Student: How does a binder grip a surface where an exposed tryptophan lies among small polar groups and charges of both signs? That is the problem at this site on a DUF2190 family protein from Aestuariivirga sp.

The target sequence is: MNNFVHEGHFLEVTAPYDVTSGDGLLRGALFGIATSWARQGETVSISTAGVFDLKRETDEHWEVGEPIYWDDAGKRFTREAKGAVMVGVAVSHTRGQDHPWVRGKLIGHAALQESRNDPT

The starting design, a 64-residue minibinder, is: ESLPELAERAIRRLREKGHLDAARAFREEFEFSGNINAAYKAAAAEIDDEGDKSEIFDMIKRAQ

This is the structural model for those sequences.
Amino acid sequence: MNNFVHEGHFLEVTAPYDVTSGDGLLRGALFGIATSWARQGETVSISTAGVFDLKRETDEHWEVGEPIYWDDAGKRFTREAKGAVMVGVAVSHTRGQDHPWVRGKLIGHAALQESRNDPT
Amino acid sequence: ESLPELAERAIRRLREKGHLDAARAFREEFEFSGNINAAYKAAAAEIDDEGDKSEIFDMIKRAQ
């Protein structure tokens, strides 16, 4: 096969902002988890596949199968779809207030979810 | 250099720069989680000076 390059699980991208390892990185429709520390403008490898423990606010809860969004303005994972992009799906229930993460499987990209509902 | 040694070096540098709240936040988070990325972020939230923030970022990045 002459057009195969690689599996695409890891992609090298120019960091659009400073990242530490484990941070979410959104660039257009690409989303992944940074594998290392990189300054804005440096090349960094992102993992676009896999299951990760993703930092959450302790008042946000997921059930298995619920979507996980990336709020790029706040650089955080959230339950809130408005102003955010879907990047993963919860694979376990969140438990307690002292576990500040949600276990999620990445969908391999950022799925832009446009609101078609009335605002407000 | 071990992660605890790196963390102590970062905390010392923050104190030298006068960022005492950031140094405390770094230590508290690192002692809680053992996660130097979380410790940096906790400290960075207490630092207004972008140059000082960048120096600590680069210190940790270079050590990894």
């Amino acid at each position: 096969m002459n057009n195969f390059v690689h599996e695409g699980h890891f992609l090298e991208v120019t960091a659009p902002y400073d990242v530490t390892s484990g941070d979410g990185l959104l660039r257009g429709a690409l989303f992944g988890i940074a594998t290392s520390w990189a300054r804005q403008g440096e090349t960094v490898s992102i993992s676009t596949a896999g299951v990760f423990d993703l930092k959450r606010e302790t008042d946000e809860h997921w059930e298995v199968g619920e979507p996980i969004y990336w709020d790029d303005a706040g650089k955080r994972f959230t339950r809130e779809a408005k102003g955010a992009v879907m990047v993963g799906v919860a694979v376990s229930h969140t438990r307690g207030q002292d576990h500040p993460w949600v276990r999620g499987k990445l969908i391999g990209h950022a799925a832009l979810q446009e609101s078609r509902n009335d605002p407000t | 250099e071990s992660l605890p040694e790196l963390a102590e070096r970062a905390i010392r540098r923050l104190r030298e720069k006068g960022h005492l709240d950031a140094a405390r936040a770094f230590r508290e988070e690192f002692e809680f989680s053992g996660n130097i990325n979380a410790a940096y972020k906790a400290a960075a939230a207490e630092i207004d000076d972008e140059g000082d923030k960048s120096e600590i970022f680069d210190m940790i990045k270079r050590a990894q």

Tutor: Every structure and binding outcome we discuss is a computational prediction, not a measurement. At the start, binder helices 3 and 4 meet that tryptophan, target W37, and form salt bridges with target D23, R39 and E42. We compare each mutant with the incumbent, the best design so far.

Student: What does N37L do in binder helix 3?

Tutor: Its predicted effect is negative. The asparagine rests against target T20 and W37 and hydrogen-bonds to S21 and W37. Leucine's side chain cannot make those bonds, a plausible cost, but the mutant has no reliable pose to inspect.

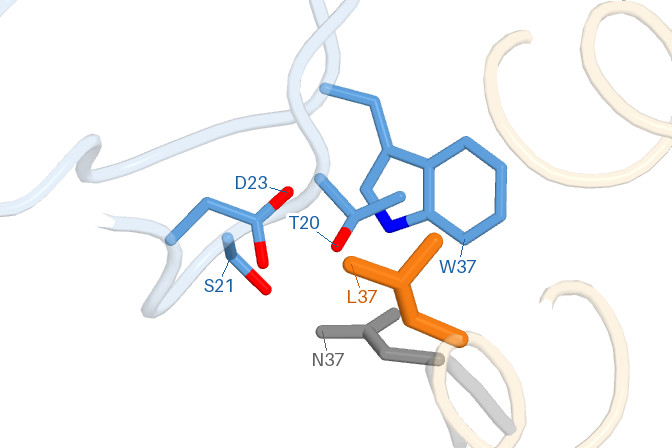
N37L is overlaid on the earlier pose, with the old side chain gray, the new one orange, and target T20, S21, D23 and W37 blue. Each close-up shows one of several predicted models, with close polar atoms joined by dashes; the description keeps to bonds found in a majority of the models.

Student: And K41E, on the same helix?

Tutor: The prediction is negative. Binder K41 forms a salt bridge with target D23. Glutamate would presumably repel that aspartate, though the mutant's placement is uncertain.

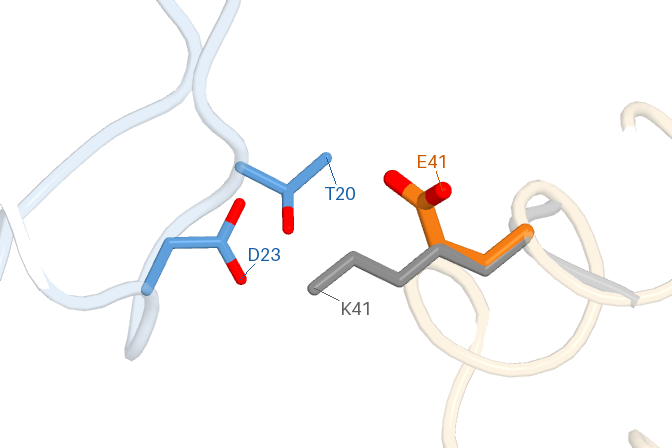
K41E is overlaid on the earlier pose beside target T20 and D23.

Student: What about N37Y with I60Y in helix 4?

Tutor: Together they have a negative predicted effect. Both original residues touch target W37, and two tyrosines may crowd it. Without a dependable pose or separate swaps, neither can take the blame.

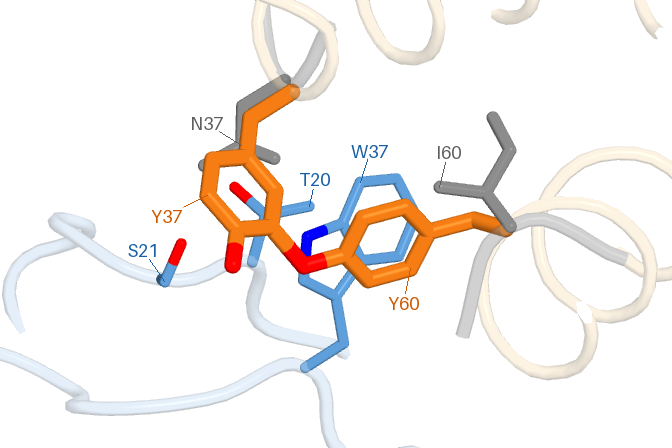
N37Y and I60Y are overlaid on the earlier pose near target T20, S21 and W37.

Student: Suppose F32R in helix 2 accompanies N37S?

Tutor: The predicted effect is strongly positive, and both swaps enter the incumbent. Serine hydrogen-bonds to target T20, W37 and the S21 backbone, suggesting that a small hydroxyl group suits this polar spot. Binder S54 adds a backbone hydrogen bond to target R39, and binder K61 now lies against target A38 and R39. Position 32 makes no consistent contact before or after, but the credit cannot be divided.

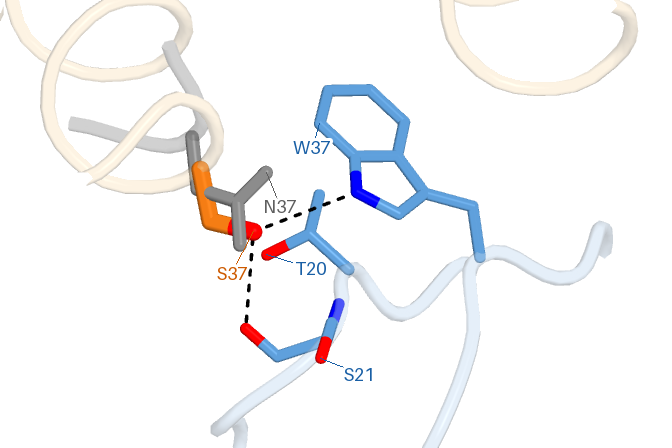
N37S is shown with target T20, S21 and W37.

Student: How do I36F and K41N fare in helix 3?

Tutor: They come out strongly negative in the prediction. Either residue at 36 only grazes target W37, while N41 gives up the salt bridge and merely brushes target T20 and D23. The lost charge pair is the likelier cause, though it is not isolated.

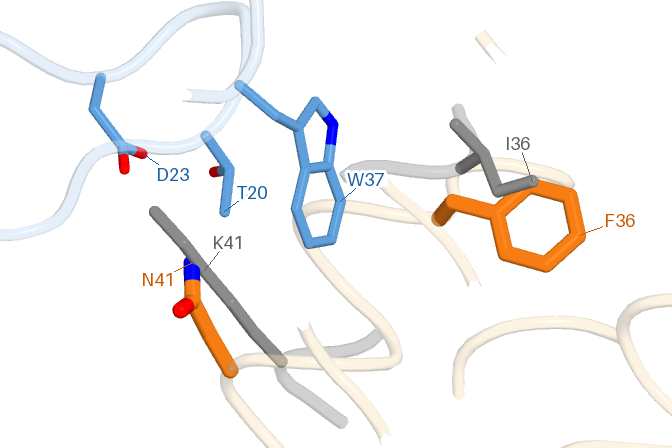
K41N and I36F appear with target T20, D23 and W37.

Student: What happens with A38W in binder helix 3?

Tutor: A large positive effect is predicted, and this mutant becomes the incumbent. Alanine has no lasting contact, whereas tryptophan reaches target L54, K55, P100 and W101. Its broad ring probably buries nonpolar surface that a methyl group cannot reach. Binder R32 also meets target P100, although binder K61 loses contact with target R39, and binder Q64 with target W37.

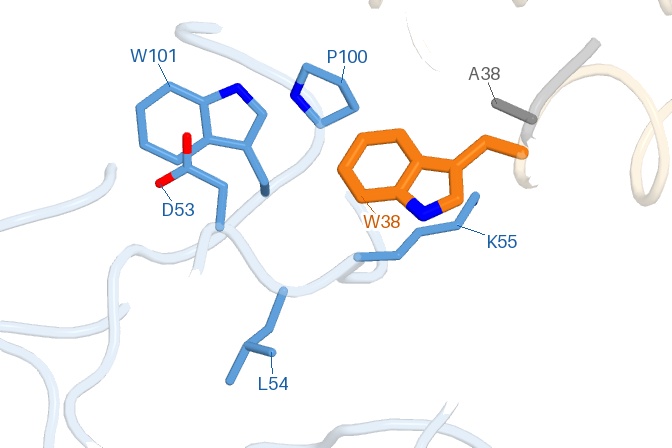
A38W is shown among target D53, L54, K55, P100 and W101.

Student: And F57L with I60D in helix 4?

Tutor: The predicted effect is heavily negative. Binder F57 spreads across target D18, V19, T20, W37, A38 and R39, and binder I60 leans on W37. Shrinking one and charging the other could spoil that packing, but no trustworthy pose emerges to confirm it.

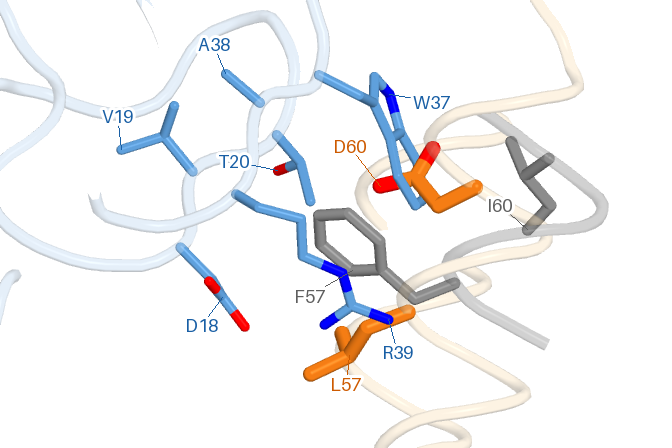
F57L and I60D are overlaid on the earlier pose by target D18, V19, T20, W37, A38 and R39.

Student: What does S37V do?

Tutor: It has a negative predicted effect. Valine still touches target T20, S21 and W37, but serine's hydrogen bonds disappear, as does binder R32's contact with target P100. Nonpolar contact seems a poor substitute for the hydroxyl here.

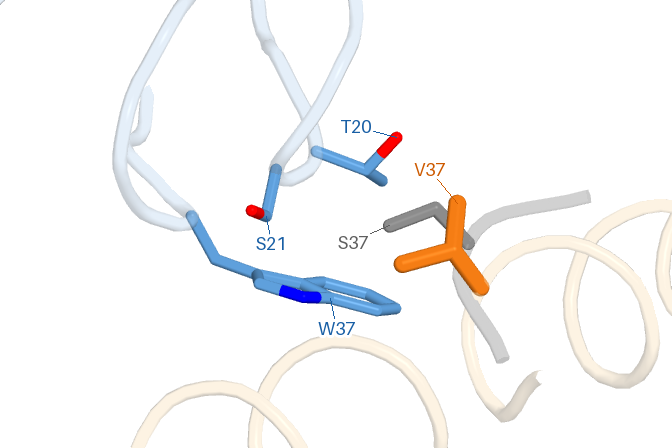
S37V appears beside target T20, S21 and W37.

Student: How about K61F in helix 4?

Tutor: That swap is predicted to be strongly negative. Lysine lays its carbon chain against target W37 and A38 while its charged tip pairs with E42. Phenylalanine cannot do the second job, which may explain the result, though its own contacts are uncertain.

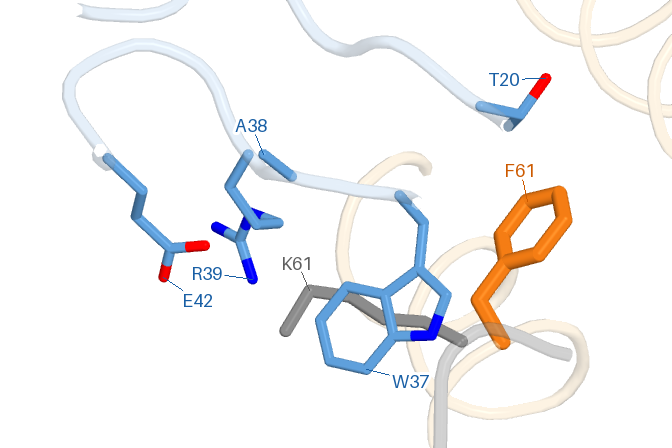
K61F is shown with target T20, W37, A38, R39 and E42.

Student: And I36L alone?

Tutor: The predicted effect is about neutral, so the incumbent keeps I36. Both isomers only skim target W37. Binder W38 loses its contact with target P100, at no evident cost.

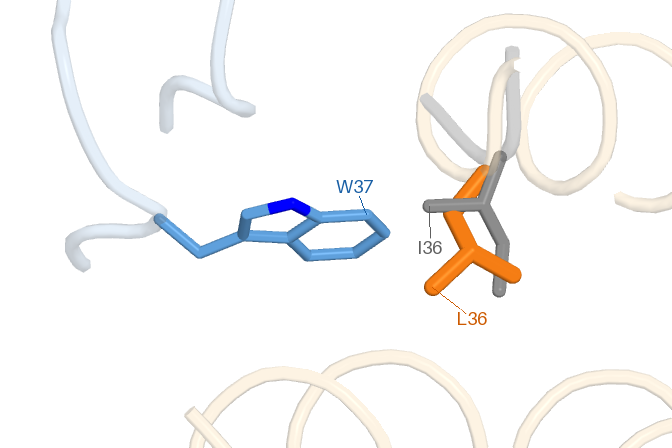
I36L appears next to target W37.

Student: What comes of S37A with K61V?

Tutor: The prediction is a large negative effect. Both new residues touch target W37, but serine's hydrogen bonds and the salt bridge to target E42 vanish, and binder F57 leaves target D18 and V19. Binder Y40 and K41 gain packing on target T20, and K41 on D23 too, apparently without making up for the combined losses.

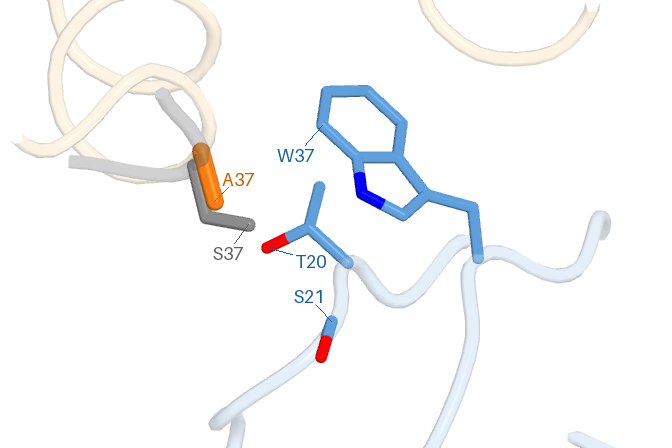
S37A is shown with target T20, S21 and W37.

Student: What if S33W in helix 2 comes with W38F?

Tutor: Essentially no change is predicted, and the incumbent stays. Binder F38 retains target K55, P100 and W101 but loses L54. Position 33 goes from grazing target P100 to covering D98, H99, P100 and W101. Binder Q64 gains packing and a backbone hydrogen bond at target W37, while binder R32 leaves P100. Gains and losses may cancel.

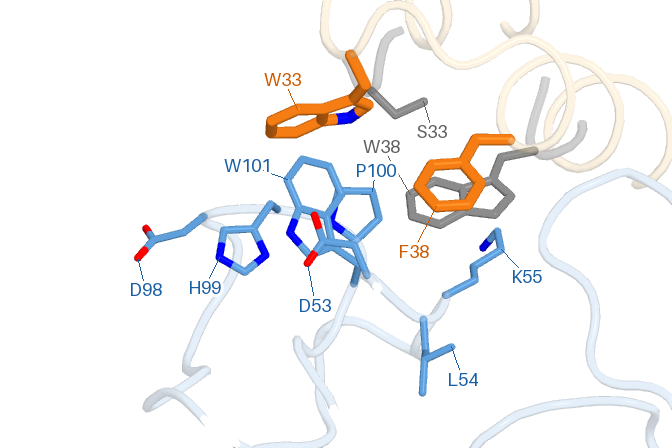
W38F and S33W appear among target L54, K55, D98, H99, P100 and W101.

Student: How does K41R compare?

Tutor: Its predicted effect is negative. Arginine keeps the salt bridge to target D23 and adds a hydrogen bond to the target D18 backbone, so the contacts do not explain the decline.

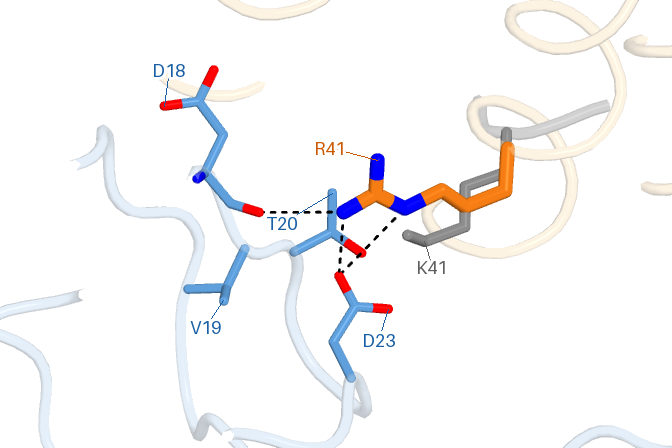
K41R is shown with target D18, V19, T20 and D23.

Student: And D58A in helix 4?

Tutor: Here the prediction is sharply negative. Aspartate forms a salt bridge with target R39, which alanine hardly reaches, and binder K61 also loses target A38. That charge pair appears to help anchor the helix.

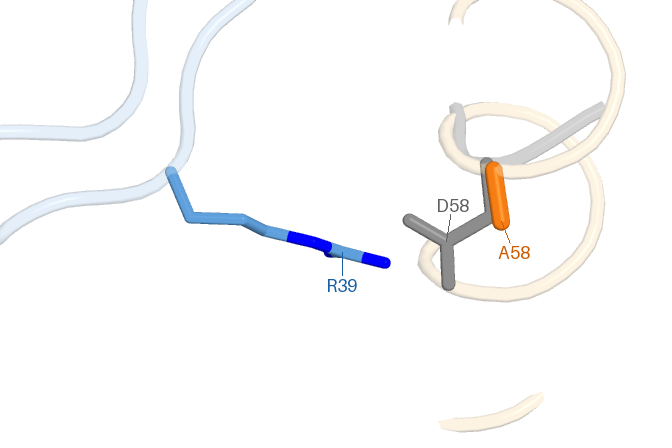
D58A appears beside target R39.

Student: What about Y40Q with K41N in helix 3?

Tutor: A strongly negative effect is predicted. The pair removes a ring that rests on target W37 and the charge that pairs with target D23. Either loss could matter, and the mutant cannot be placed with confidence.

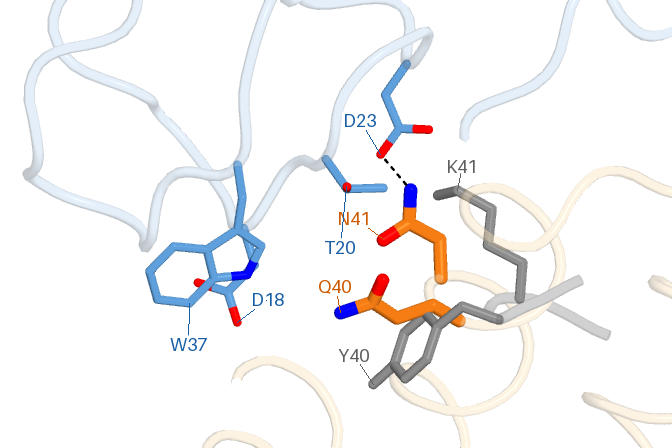
K41N and Y40Q are overlaid on the earlier pose near target D18, T20, D23 and W37.

Student: And W38F with K61R?

Tutor: Their joint predicted effect is large and negative. Binder F38 holds only target K55, and binder F57 loses target D18. Binder R61 keeps target W37 and the E42 salt bridge, but loses A38 and approaches the positive R39. Reduced packing and repulsion may both contribute.

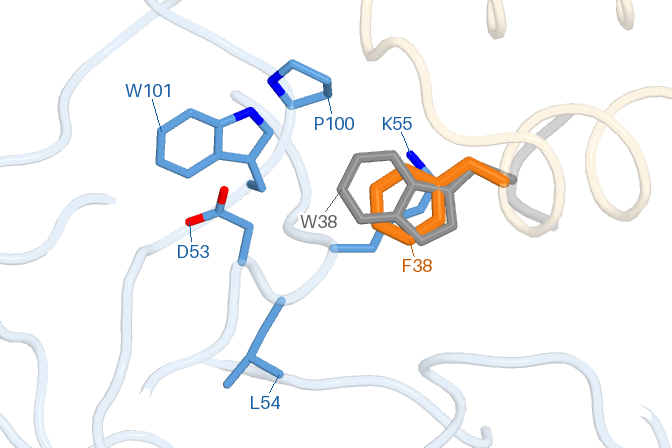
W38F is shown with target D53, L54, K55, P100 and W101.

Student: What does W38Q do?

Tutor: It is strongly negative in the prediction. Glutamine scarcely meets target K55 and abandons L54, P100 and W101, while binder R32 also loses P100. A flexible amide seems unable to replace the broad ring.

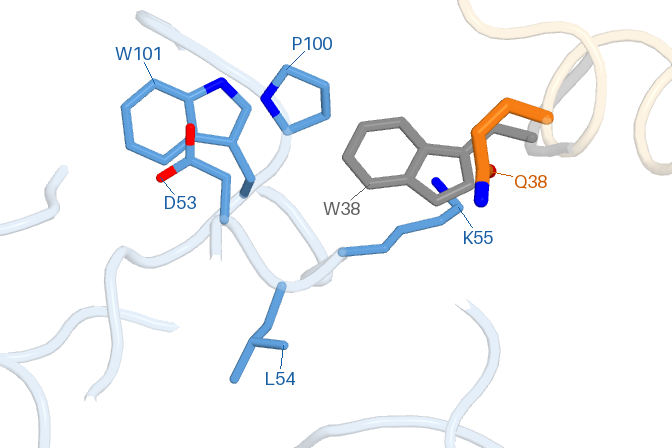
W38Q appears with target D53, L54, K55, P100 and W101.

Student: Which design is best overall?

Tutor: The one carrying F32R, N37S and A38W. Their combined predicted effect is strongly positive against the start, and the interface is modelled with confidence, although binder R32 sits near the like charge of target K55.

Its sequence is: ESLPELAERAIRRLREKGHLDAARAFREEFERSGNISWAYKAAAAEIDDEGDKSEIFDMIKRAQ

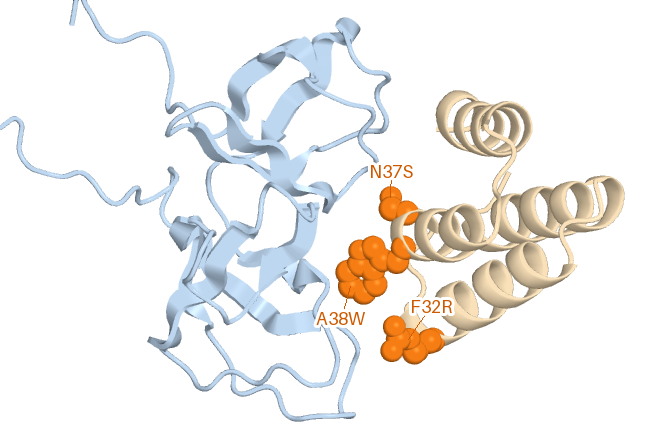
The whole final complex shows the target in pale blue and the binder in pale orange, with side chains that differ from the start as orange spheres.

Student: So what does this target want from a binder?

Tutor: On helix 3, the predictions favor a small hydrogen-bonding serine at 37 and a broad aromatic at 38, where tryptophan covers target L54, K55, P100 and W101. They favor keeping binder Y40, F57 and I60 as aromatic and nonpolar cover for target W37, though that evidence comes from paired swaps, as does any case for R32. Around this core, binder K41, D58 and K61 complement target D23, R39 and E42 respectively, and binder S54 hydrogen-bonds to R39.

The predictions argue against nonpolar or bulky residues at binder position 37, alanine or glutamine at 38, and removing or reversing those charges. Matching charge is not always enough either, since at 41 they prefer lysine to arginine.